The target, a PadR family transcriptional regulator from Metallosphaera, had this sequence: MFHGFGHGKHRRGLRFIILFTLSESPKNGIEIMKEMENVTKGMWRPSPGSLYPMLAKMSQEGYIKKREDGRYELTATGKEEIEIIKQRMSMMSGLDVRLSTPSSPEEVIEEMESYVEYIEDVKRNDPSKIDQMKDRIKRLIEKLNNVVS

The starting design, a 66-residue minibinder, had this sequence: GLSPQARRMIRNFKRYFAPVRQEFRAEVEATEDGAEREALRRELAEELRAMKMYSFGRLRRKIAAM

In silico complex, binder last:
Amino acid sequence: MFHGFGHGKHRRGLRFIILFTLSESPKNGIEIMKEMENVTKGMWRPSPGSLYPMLAKMSQEGYIKKREDGRYELTATGKEEIEIIKQRMSMMSGLDVRLSTPSSPEEVIEEMESYVEYIEDVKRNDPSKIDQMKDRIKRLIEKLNNVVS
Amino acid sequence: GLSPQARRMIRNFKRYFAPVRQEFRAEVEATEDGAEREALRRELAEELRAMKMYSFGRLRRKIAAM
Repeated sequence: MFHGFGHGKHRRGLRFIILFTLSESPKNGIEIMKEMENVTKGMWRPSPGSLYPMLAKMSQEGYIKKREDGRYELTATGKEEIEIIKQRMSMMSGLDVRLSTPSSPEEVIEEMESYVEYIEDVKRNDPSKIDQMKDRIKRLIEKLNNVVS
Repeated sequence: GLSPQARRMIRNFKRYFAPVRQEFRAEVEATEDGAEREALRRELAEELRAMKMYSFGRLRRKIAAM
């Protein structure tokens, strides 16, 4: 049973993931779906209805090309795009940078605010998931109060 | 549980999407129609979640291989 992301949308996330998946090795559509599922431990995989149109579009745009064996590979343009993305996110893999400390307290607060926004959306869509975590959330609030008192 | 180093790697990893998140937020805030803005917010949140989930999965595999 498939649960796709980005139904009928821009699918910027799917495009990003395809580029990264193919940067490791050429793959056909089935291999791409399997790799995405394996990397996310079954939590996510694109549907064929979203994946194959995106592969065709990216090929038409010149970011990937289909080999005679049916596998897609990055073109020079696709490889350039990945390098631009990596430059923006210099620590994308995490293992290339063995960071032992956070960047700053201000950045931590900013990140926490973003996750609060996500939690608010979860509550709007499925309040029972928040109810299950209510005691943990209350404990976190208490810890934050102690920080400012 | 996870080592302190692995926890820090995960924290720093999540910050690599800050520029993307800011761009998405700006697009949502620039949309004047309320229904269109809310639909865009949901779409971009789903896109960001997919990008983070996939990238975290790659990081998790690298940590497990350590």

The site on the target combined a basic stretch from Lys9 to Arg12, a largely nonpolar surface including Phe16, Ile17, Phe20, Val39 and Trp44, and a methionine-rich segment around Met89. Two binder helices lay against it. All structures and binding effects described here were computed rather than measured. Each mutant was compared with the template, the best design up to that point.

## Mutant 1: Arg15Pro

Binder Arg15, in helix 1, formed a salt bridge with target Glu107. With Arg15Pro applied, binding was predicted to persist about unchanged. Proline only grazed target Met92, but the binder shifted and brought its Pro4 against target Ser114, perhaps offsetting the lost bridge. The mutation was not kept.

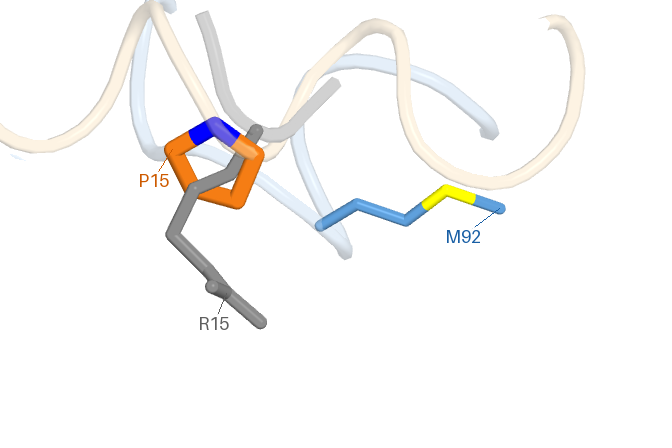
Arg15Pro near target Met92, with the old side chain gray, the new one orange and the target residue blue. In every panel, a dashed line is a polar contact in that particular model; a bond that most other predictions lack is treated as absent in the text.

## Mutant 2: Lys14Arg

Binder Lys14, in helix 1, rested on target Tyr115. For Lys14Arg, the computed verdict was neutral. Arginine lay against target Glu111 instead, apparently an even trade between long, positive side chains. Lysine stayed.

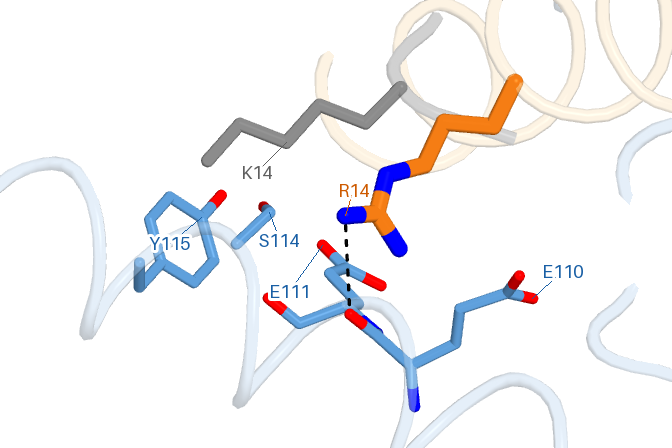
Lys14Arg near target Glu111 and Tyr115.

## Mutant 3: Arg8Lys

Earlier in helix 1, binder Arg8 touched target Ser100. The Arg8Lys mutant showed essentially unchanged predicted binding. Lysine found no lasting partner, suggesting that the original contact contributed little. The template stood.

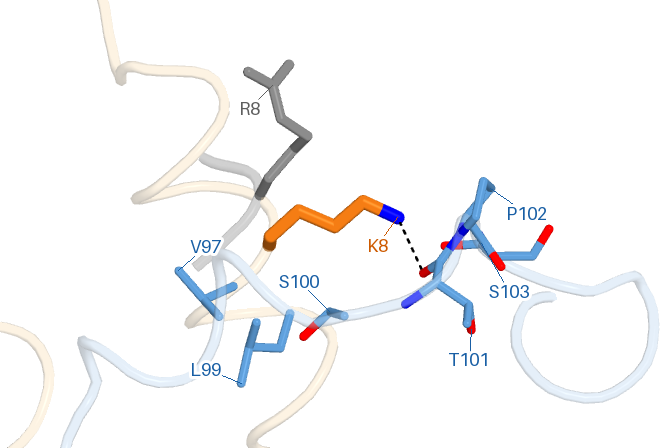
Arg8Lys near target Leu99, Ser100 and Thr101.

## Mutant 4: Glu47Tyr

Binder Glu47, in helix 2, lay against target Arg11 and Arg12 and hydrogen-bonded to their backbone. The Glu47Tyr mutant's engagement was predicted to fade. No reliable bound arrangement emerged, but a bulky ring was probably a poor substitute for a carboxylate, which readily accepts hydrogen bonds from backbone amides. The mutation was dropped.

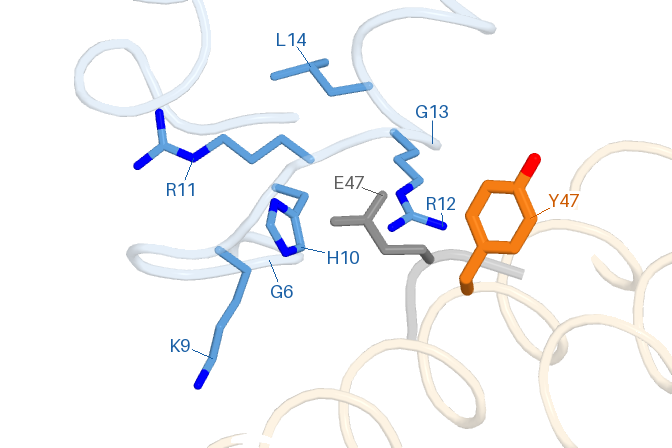
Glu47Tyr overlaid on the template's pose, near target Arg11 and Arg12.

## Mutant 5: Ser55Leu

Binder Ser55, in helix 2, contacted target Met92. With Ser55Leu in place, binding was expected to stay much the same. The binder moved and leucine met target Phe20, so the larger side chain seemed merely to exchange one contact for another. Serine was retained.

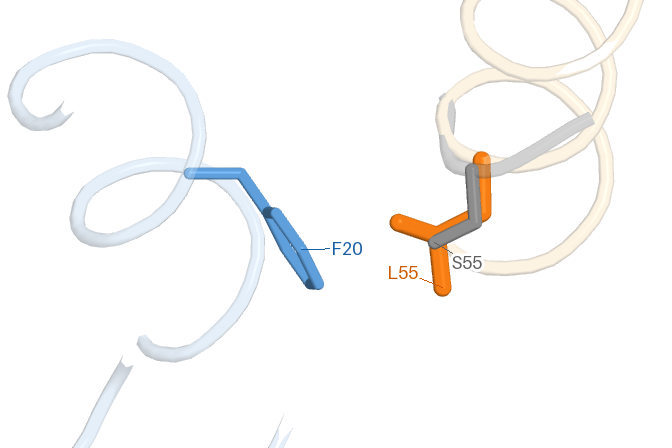
Ser55Leu beside target Phe20.

## Mutant 6: Glu47Asp

Glu47Asp shortened the binder side chain that bonded to the backbone of target Arg11 and Arg12. The predicted binding verdict was favorable. Aspartate fitted against target Arg11, Arg12 and Gly13, hydrogen-bonding to the backbone of the latter two. As the binder resettled, its Leu44 reached target Arg12, while its Arg15 lost the bridge to target Glu107.

Removing one methylene while keeping the carboxylate probably let helix 2 sit more snugly against this backbone. This mutant became the template.

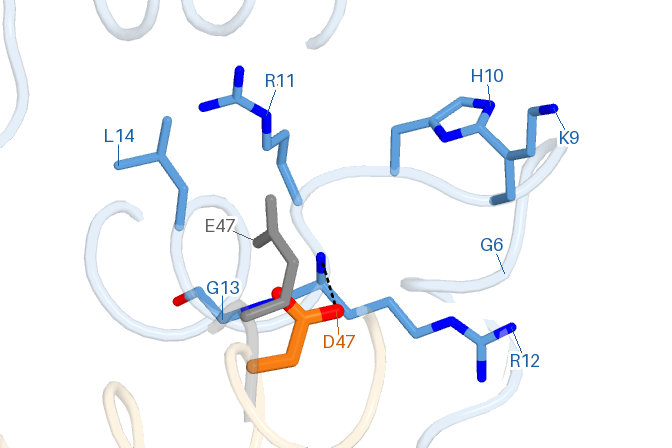
Glu47Asp beside target Arg11, Arg12 and Gly13.

## Mutant 7: Met53Leu

Binder Met53, in helix 2, nestled against target Thr40, Met43 and Trp44. The Met53Leu mutant showed similar modelled binding. Leucine kept the first two contacts but lost the tryptophan. Target Arg12 gained a salt bridge to binder Glu23 while losing packing with binder Leu44 and Asp47. These changes may have balanced, and methionine stayed.

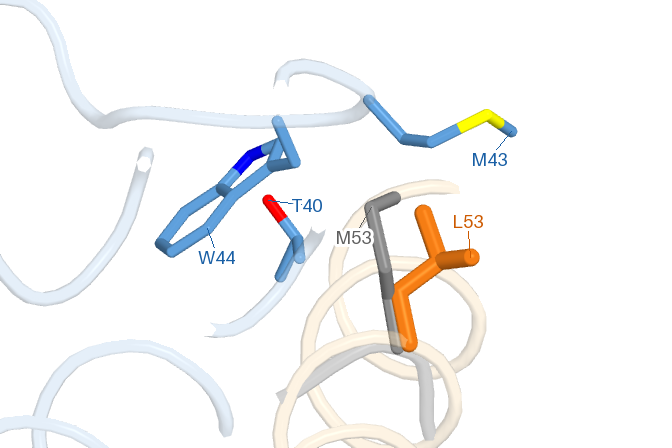
Met53Leu with target Thr40, Met43 and Trp44.

## Mutant 8: Asp47Leu

Asp47Leu replaced the binder carboxylate that held the backbone of target Arg12 and Gly13. Predicted engagement faded sharply, and the binder could not be placed with confidence. Leucine resembles aspartate in shape but has no side-chain hydrogen bond acceptor, which suggested that the position depended on polar chemistry. Aspartate was retained.

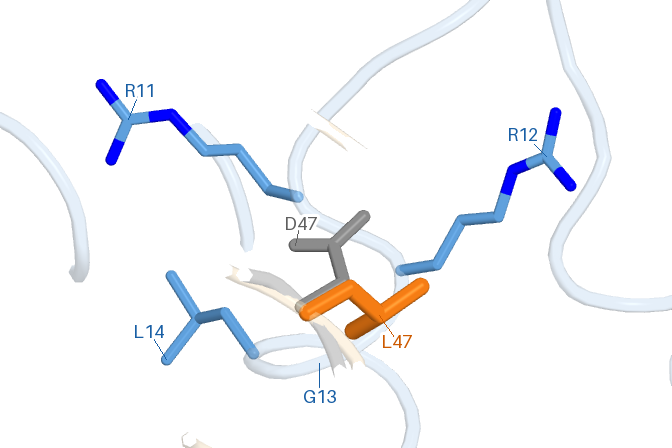
Asp47Leu overlaid on the template's pose, near target Arg12 and Gly13.

## Mutant 9: Tyr54Ile

Binder Tyr54, in helix 2, sat among target Ile17, Phe20 and Val39 and hydrogen-bonded to target Thr21. With Tyr54Ile applied, binding was predicted to weaken greatly. No dependable pose was obtained. A short, branched side chain presumably could not span the surface that the ring had covered, and the mutation was rejected.

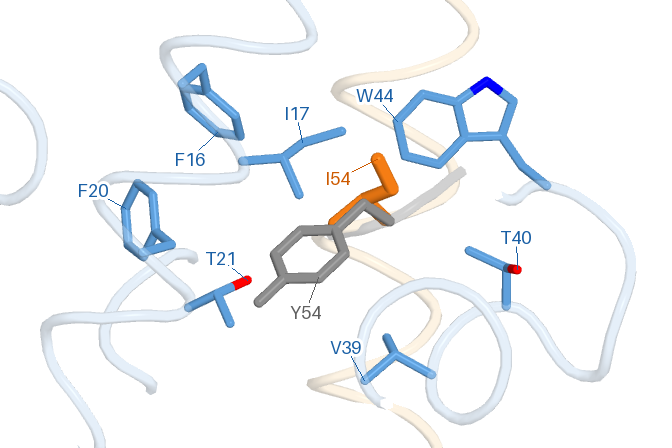
Tyr54Ile overlaid on the template's pose, among target Ile17, Phe20, Thr21 and Val39.

## Mutant 10: Pro19Gln

Binder Pro19 lay within helix 1 and had no persistent target contact. For Pro19Gln, the computed verdict was favorable. Glutamine only brushed target Arg88, but the pose changed: binder Tyr16 met target Arg88, binder Phe17 met target Phe16, and binder Tyr54 bonded to the backbone of target Thr21. Packing was lost between binder Asp47 and target Arg11, and between binder Met53 and target Trp44.

Proline lacks the amide hydrogen that a regular helix needs, so the benefit plausibly came from a better-formed helix presenting its other side chains. Gln19 joined the template.

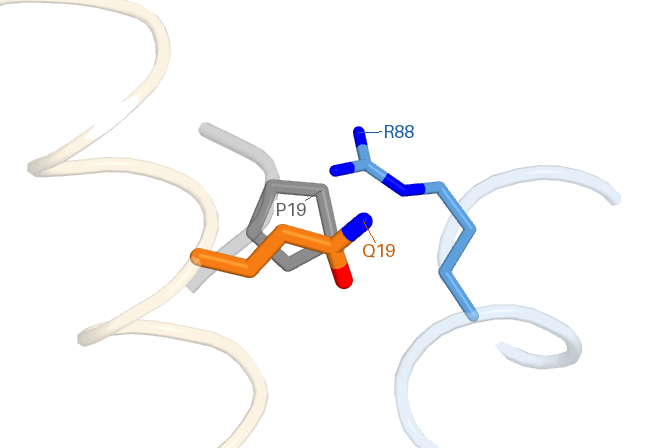
Pro19Gln near target Arg88.

## Mutant 11: Met51Phe

Binder Met51, in helix 2, lay across target Gly13 and Phe16. The Met51Phe mutant showed poorer predicted binding. Phenylalanine kept only the Phe16 contact. The displaced binder gained polar contacts with target His10 and Arg11, but its Phe17, Glu23 and Asp47 lost interactions with target Phe16, Arg88 and Arg12, respectively. A rigid ring probably fitted less well than flexible methionine, which stayed.

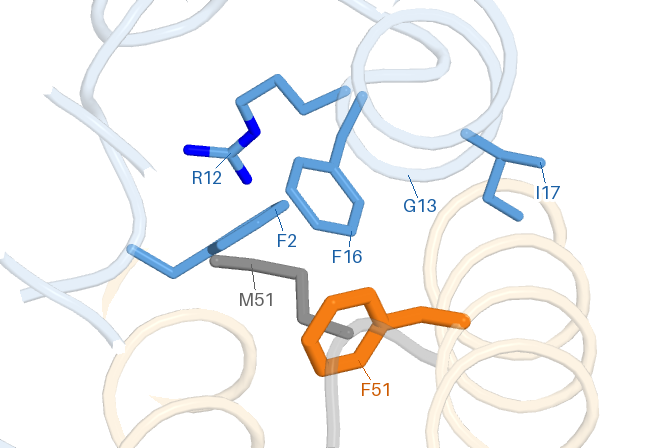
Met51Phe beside target Gly13 and Phe16.

## Mutant 12: Phe13Leu

In this template, binder Phe13 in helix 1 had no stable partner on the target. The Phe13Leu mutant's engagement was predicted to intensify. Leucine settled against target Met89, although binder Phe17 left target Phe16 and binder Arg58 lost contacts with target Phe20 and Glu24. The smaller nonpolar side chain may have fitted the methionine surface more easily. Leu13 was carried forward.

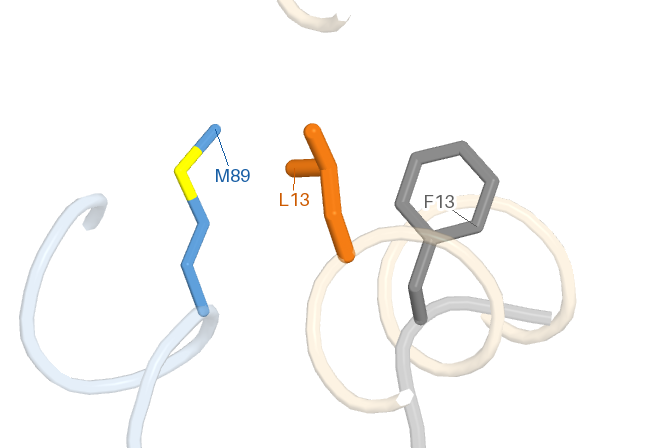
Phe13Leu beside target Met89.

## Mutant 13: Tyr54Met

Binder Tyr54 still touched target Ile17, Phe20 and Val39 and bonded to target Thr21. With Tyr54Met applied, binding was expected to weaken severely. Methionine reached target Ile17, Met36 and Val39 but lost Phe20 and Thr21. As with isoleucine, hydrophobicity alone seemed unable to replace a broad, flat ring. Tyrosine remained.

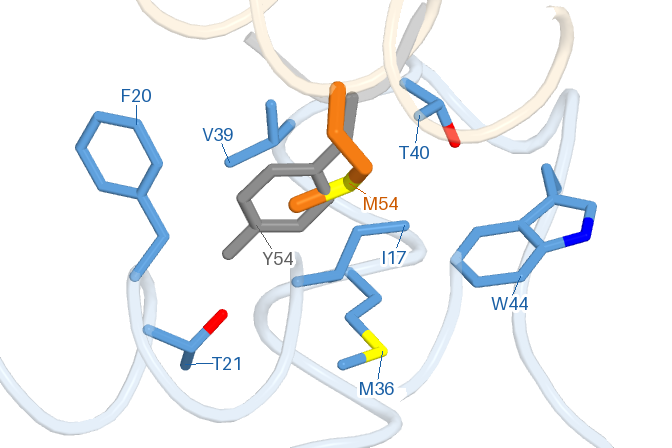
Tyr54Met among target Ile17, Phe20, Met36 and Val39.

## Mutant 14: Met53Leu

Met53Leu was tried on the newer template, where binder Met53 touched only target Trp44. The modelled verdict was neutral. Leucine again contacted target Thr40 and Met43, suggesting that this patch accepted either nonpolar side chain. The template was unchanged.

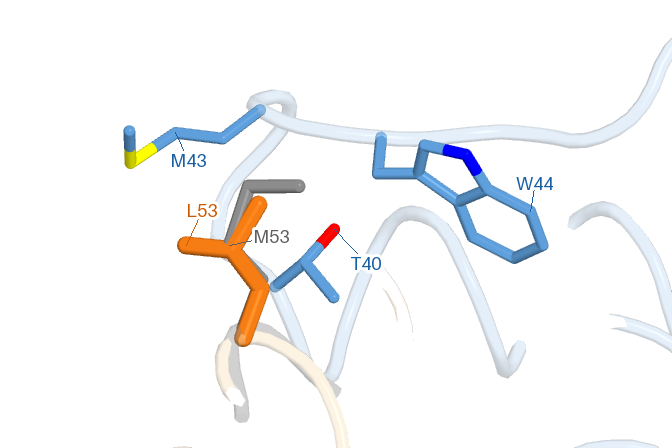
Met53Leu beside target Thr40, Met43 and Trp44.

## Mutant 15: Tyr54Phe

Tyr54Phe removed the hydroxyl through which binder Tyr54 bonded to target Thr21. The mutant showed about the same predicted binding. Phenylalanine lost the hydrogen bonding but preserved the packing with target Ile17, Phe20 and Val39. Set beside the isoleucine and methionine results, this implied that the aromatic ring mattered far more than its hydroxyl. The template kept tyrosine.

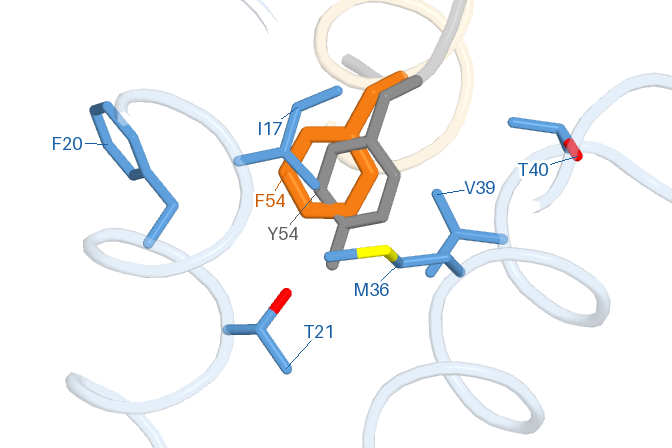
Tyr54Phe among target Ile17, Phe20, Thr21 and Val39.

## Mutant 16: Ala50Ile

Binder Ala50, in helix 2, touched target Trp44. The Ala50Ile mutant's computed engagement intensified. Isoleucine kept that contact and extended to target Gly13 and Ile17, probably filling space that a methyl group had left open. This apparently outweighed the costs of a shifted pose, in which binder Asn12 and Arg15 left target Met92 and binder Arg58 approached the like-charged target Lys86. Ile50 entered the template.

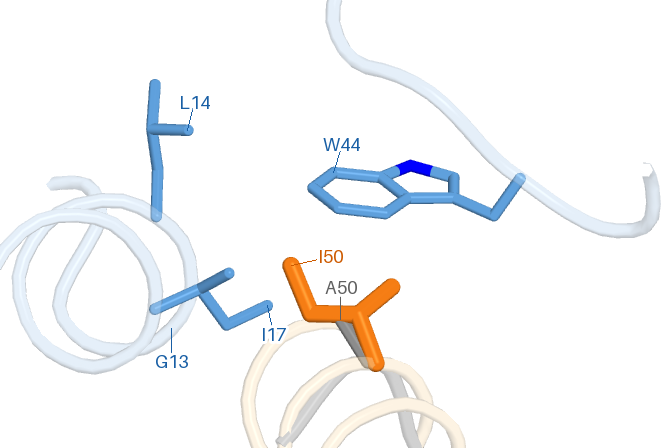
Ala50Ile with target Gly13, Ile17 and Trp44.

## Mutant 17: Glu36Thr

Binder Glu36, in helix 2, made no sustained target contact. With Glu36Thr applied, binding was predicted to hold steady. Threonine found no partner either, as would be expected away from the interface, and was not adopted.

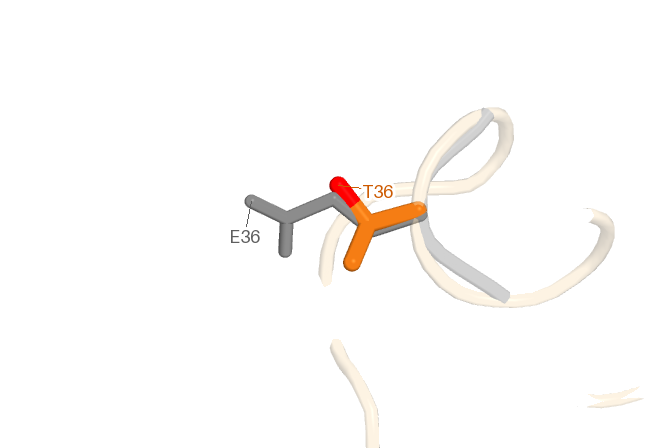
Glu36Thr, with no target residue close enough to be drawn.

## Mutant 18: Asp47Leu

Asp47Leu was repeated on the current template, where binder Asp47 still bonded to the backbone of target Arg12 and Gly13. The predicted verdict was strongly unfavorable, again without a trustworthy pose. The intervening gains evidently could not make up for this polar anchor, so aspartate stayed.

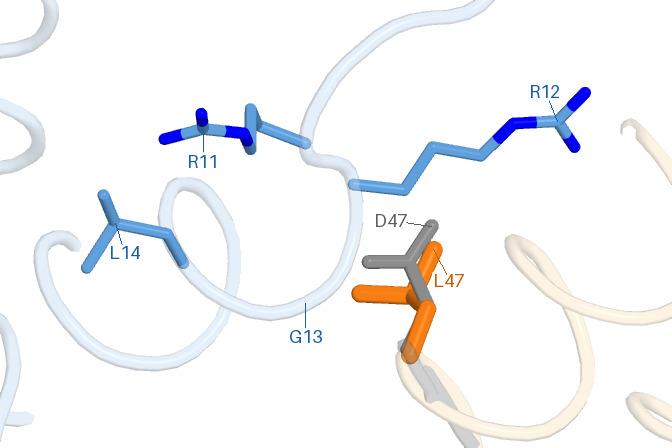
Asp47Leu overlaid on the template's pose, beside target Arg11, Arg12 and Gly13.

## Mutant 19: Gly57Ala

Binder Gly57, in helix 2, made only glancing contact with target Val39. The Gly57Ala mutant's predicted engagement remained about steady. The new methyl group met target Val39 and Thr40, while binder Met53 moved from target Thr40 to Trp44. The contacts did not explain why added packing brought no clear gain. Glycine was retained.

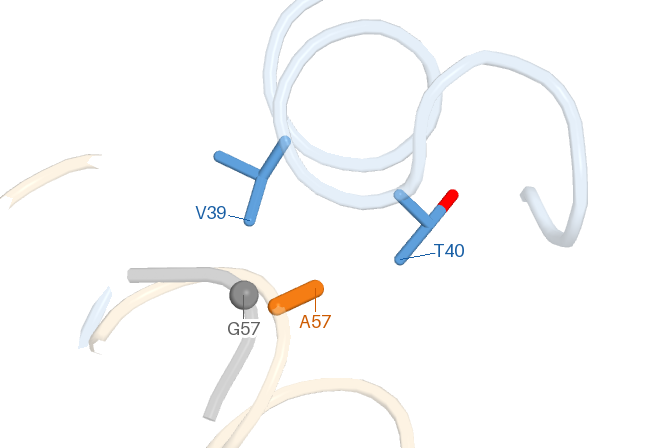
Gly57Ala beside target Val39 and Thr40.

## The resulting design

The best design was mutant 16, which carried Glu47Asp, Pro19Gln, Phe13Leu and Ala50Ile. It ranked far above the start in predicted binding, and its interface was modelled with confidence.

Its sequence was: GLSPQARRMIRNLKRYFAQVRQEFRAEVEATEDGAEREALRRELAEDLRIMKMYSFGRLRRKIAAM

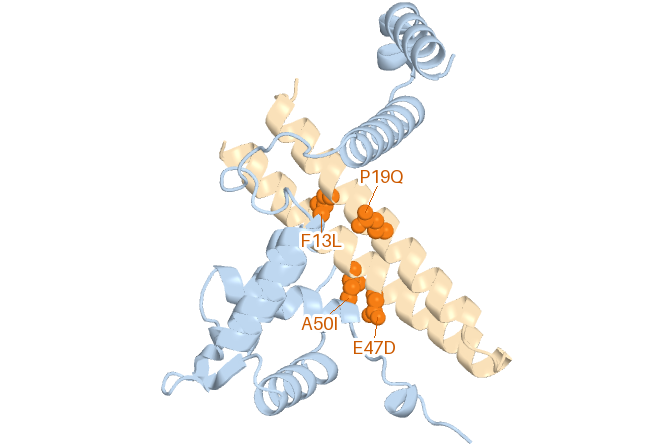
The final complex, with the target pale blue, the binder pale orange and the side chains that differ from the start as orange spheres.

The predictions favored an interface built on binder helix 2, with two anchors. Position 47 needed a carboxylate, preferably aspartate, against the backbone of target Arg12 and Gly13. Position 54 needed an aromatic ring, tyrosine or phenylalanine, among target Ile17, Phe20 and Val39. Between them, isoleucine was preferred to alanine at position 50, and methionine to phenylalanine at 51. In binder helix 1, the models favored leucine at 13, against target Met89, and glutamine over proline at 19.

Binder positions 8, 14, 15, 36, 53, 55 and 57 tolerated the substitutions tried without clear benefit. The choices to avoid, by these predictions, were leucine or tyrosine at 47, a bulky ring at 51 and a nonaromatic side chain at 54.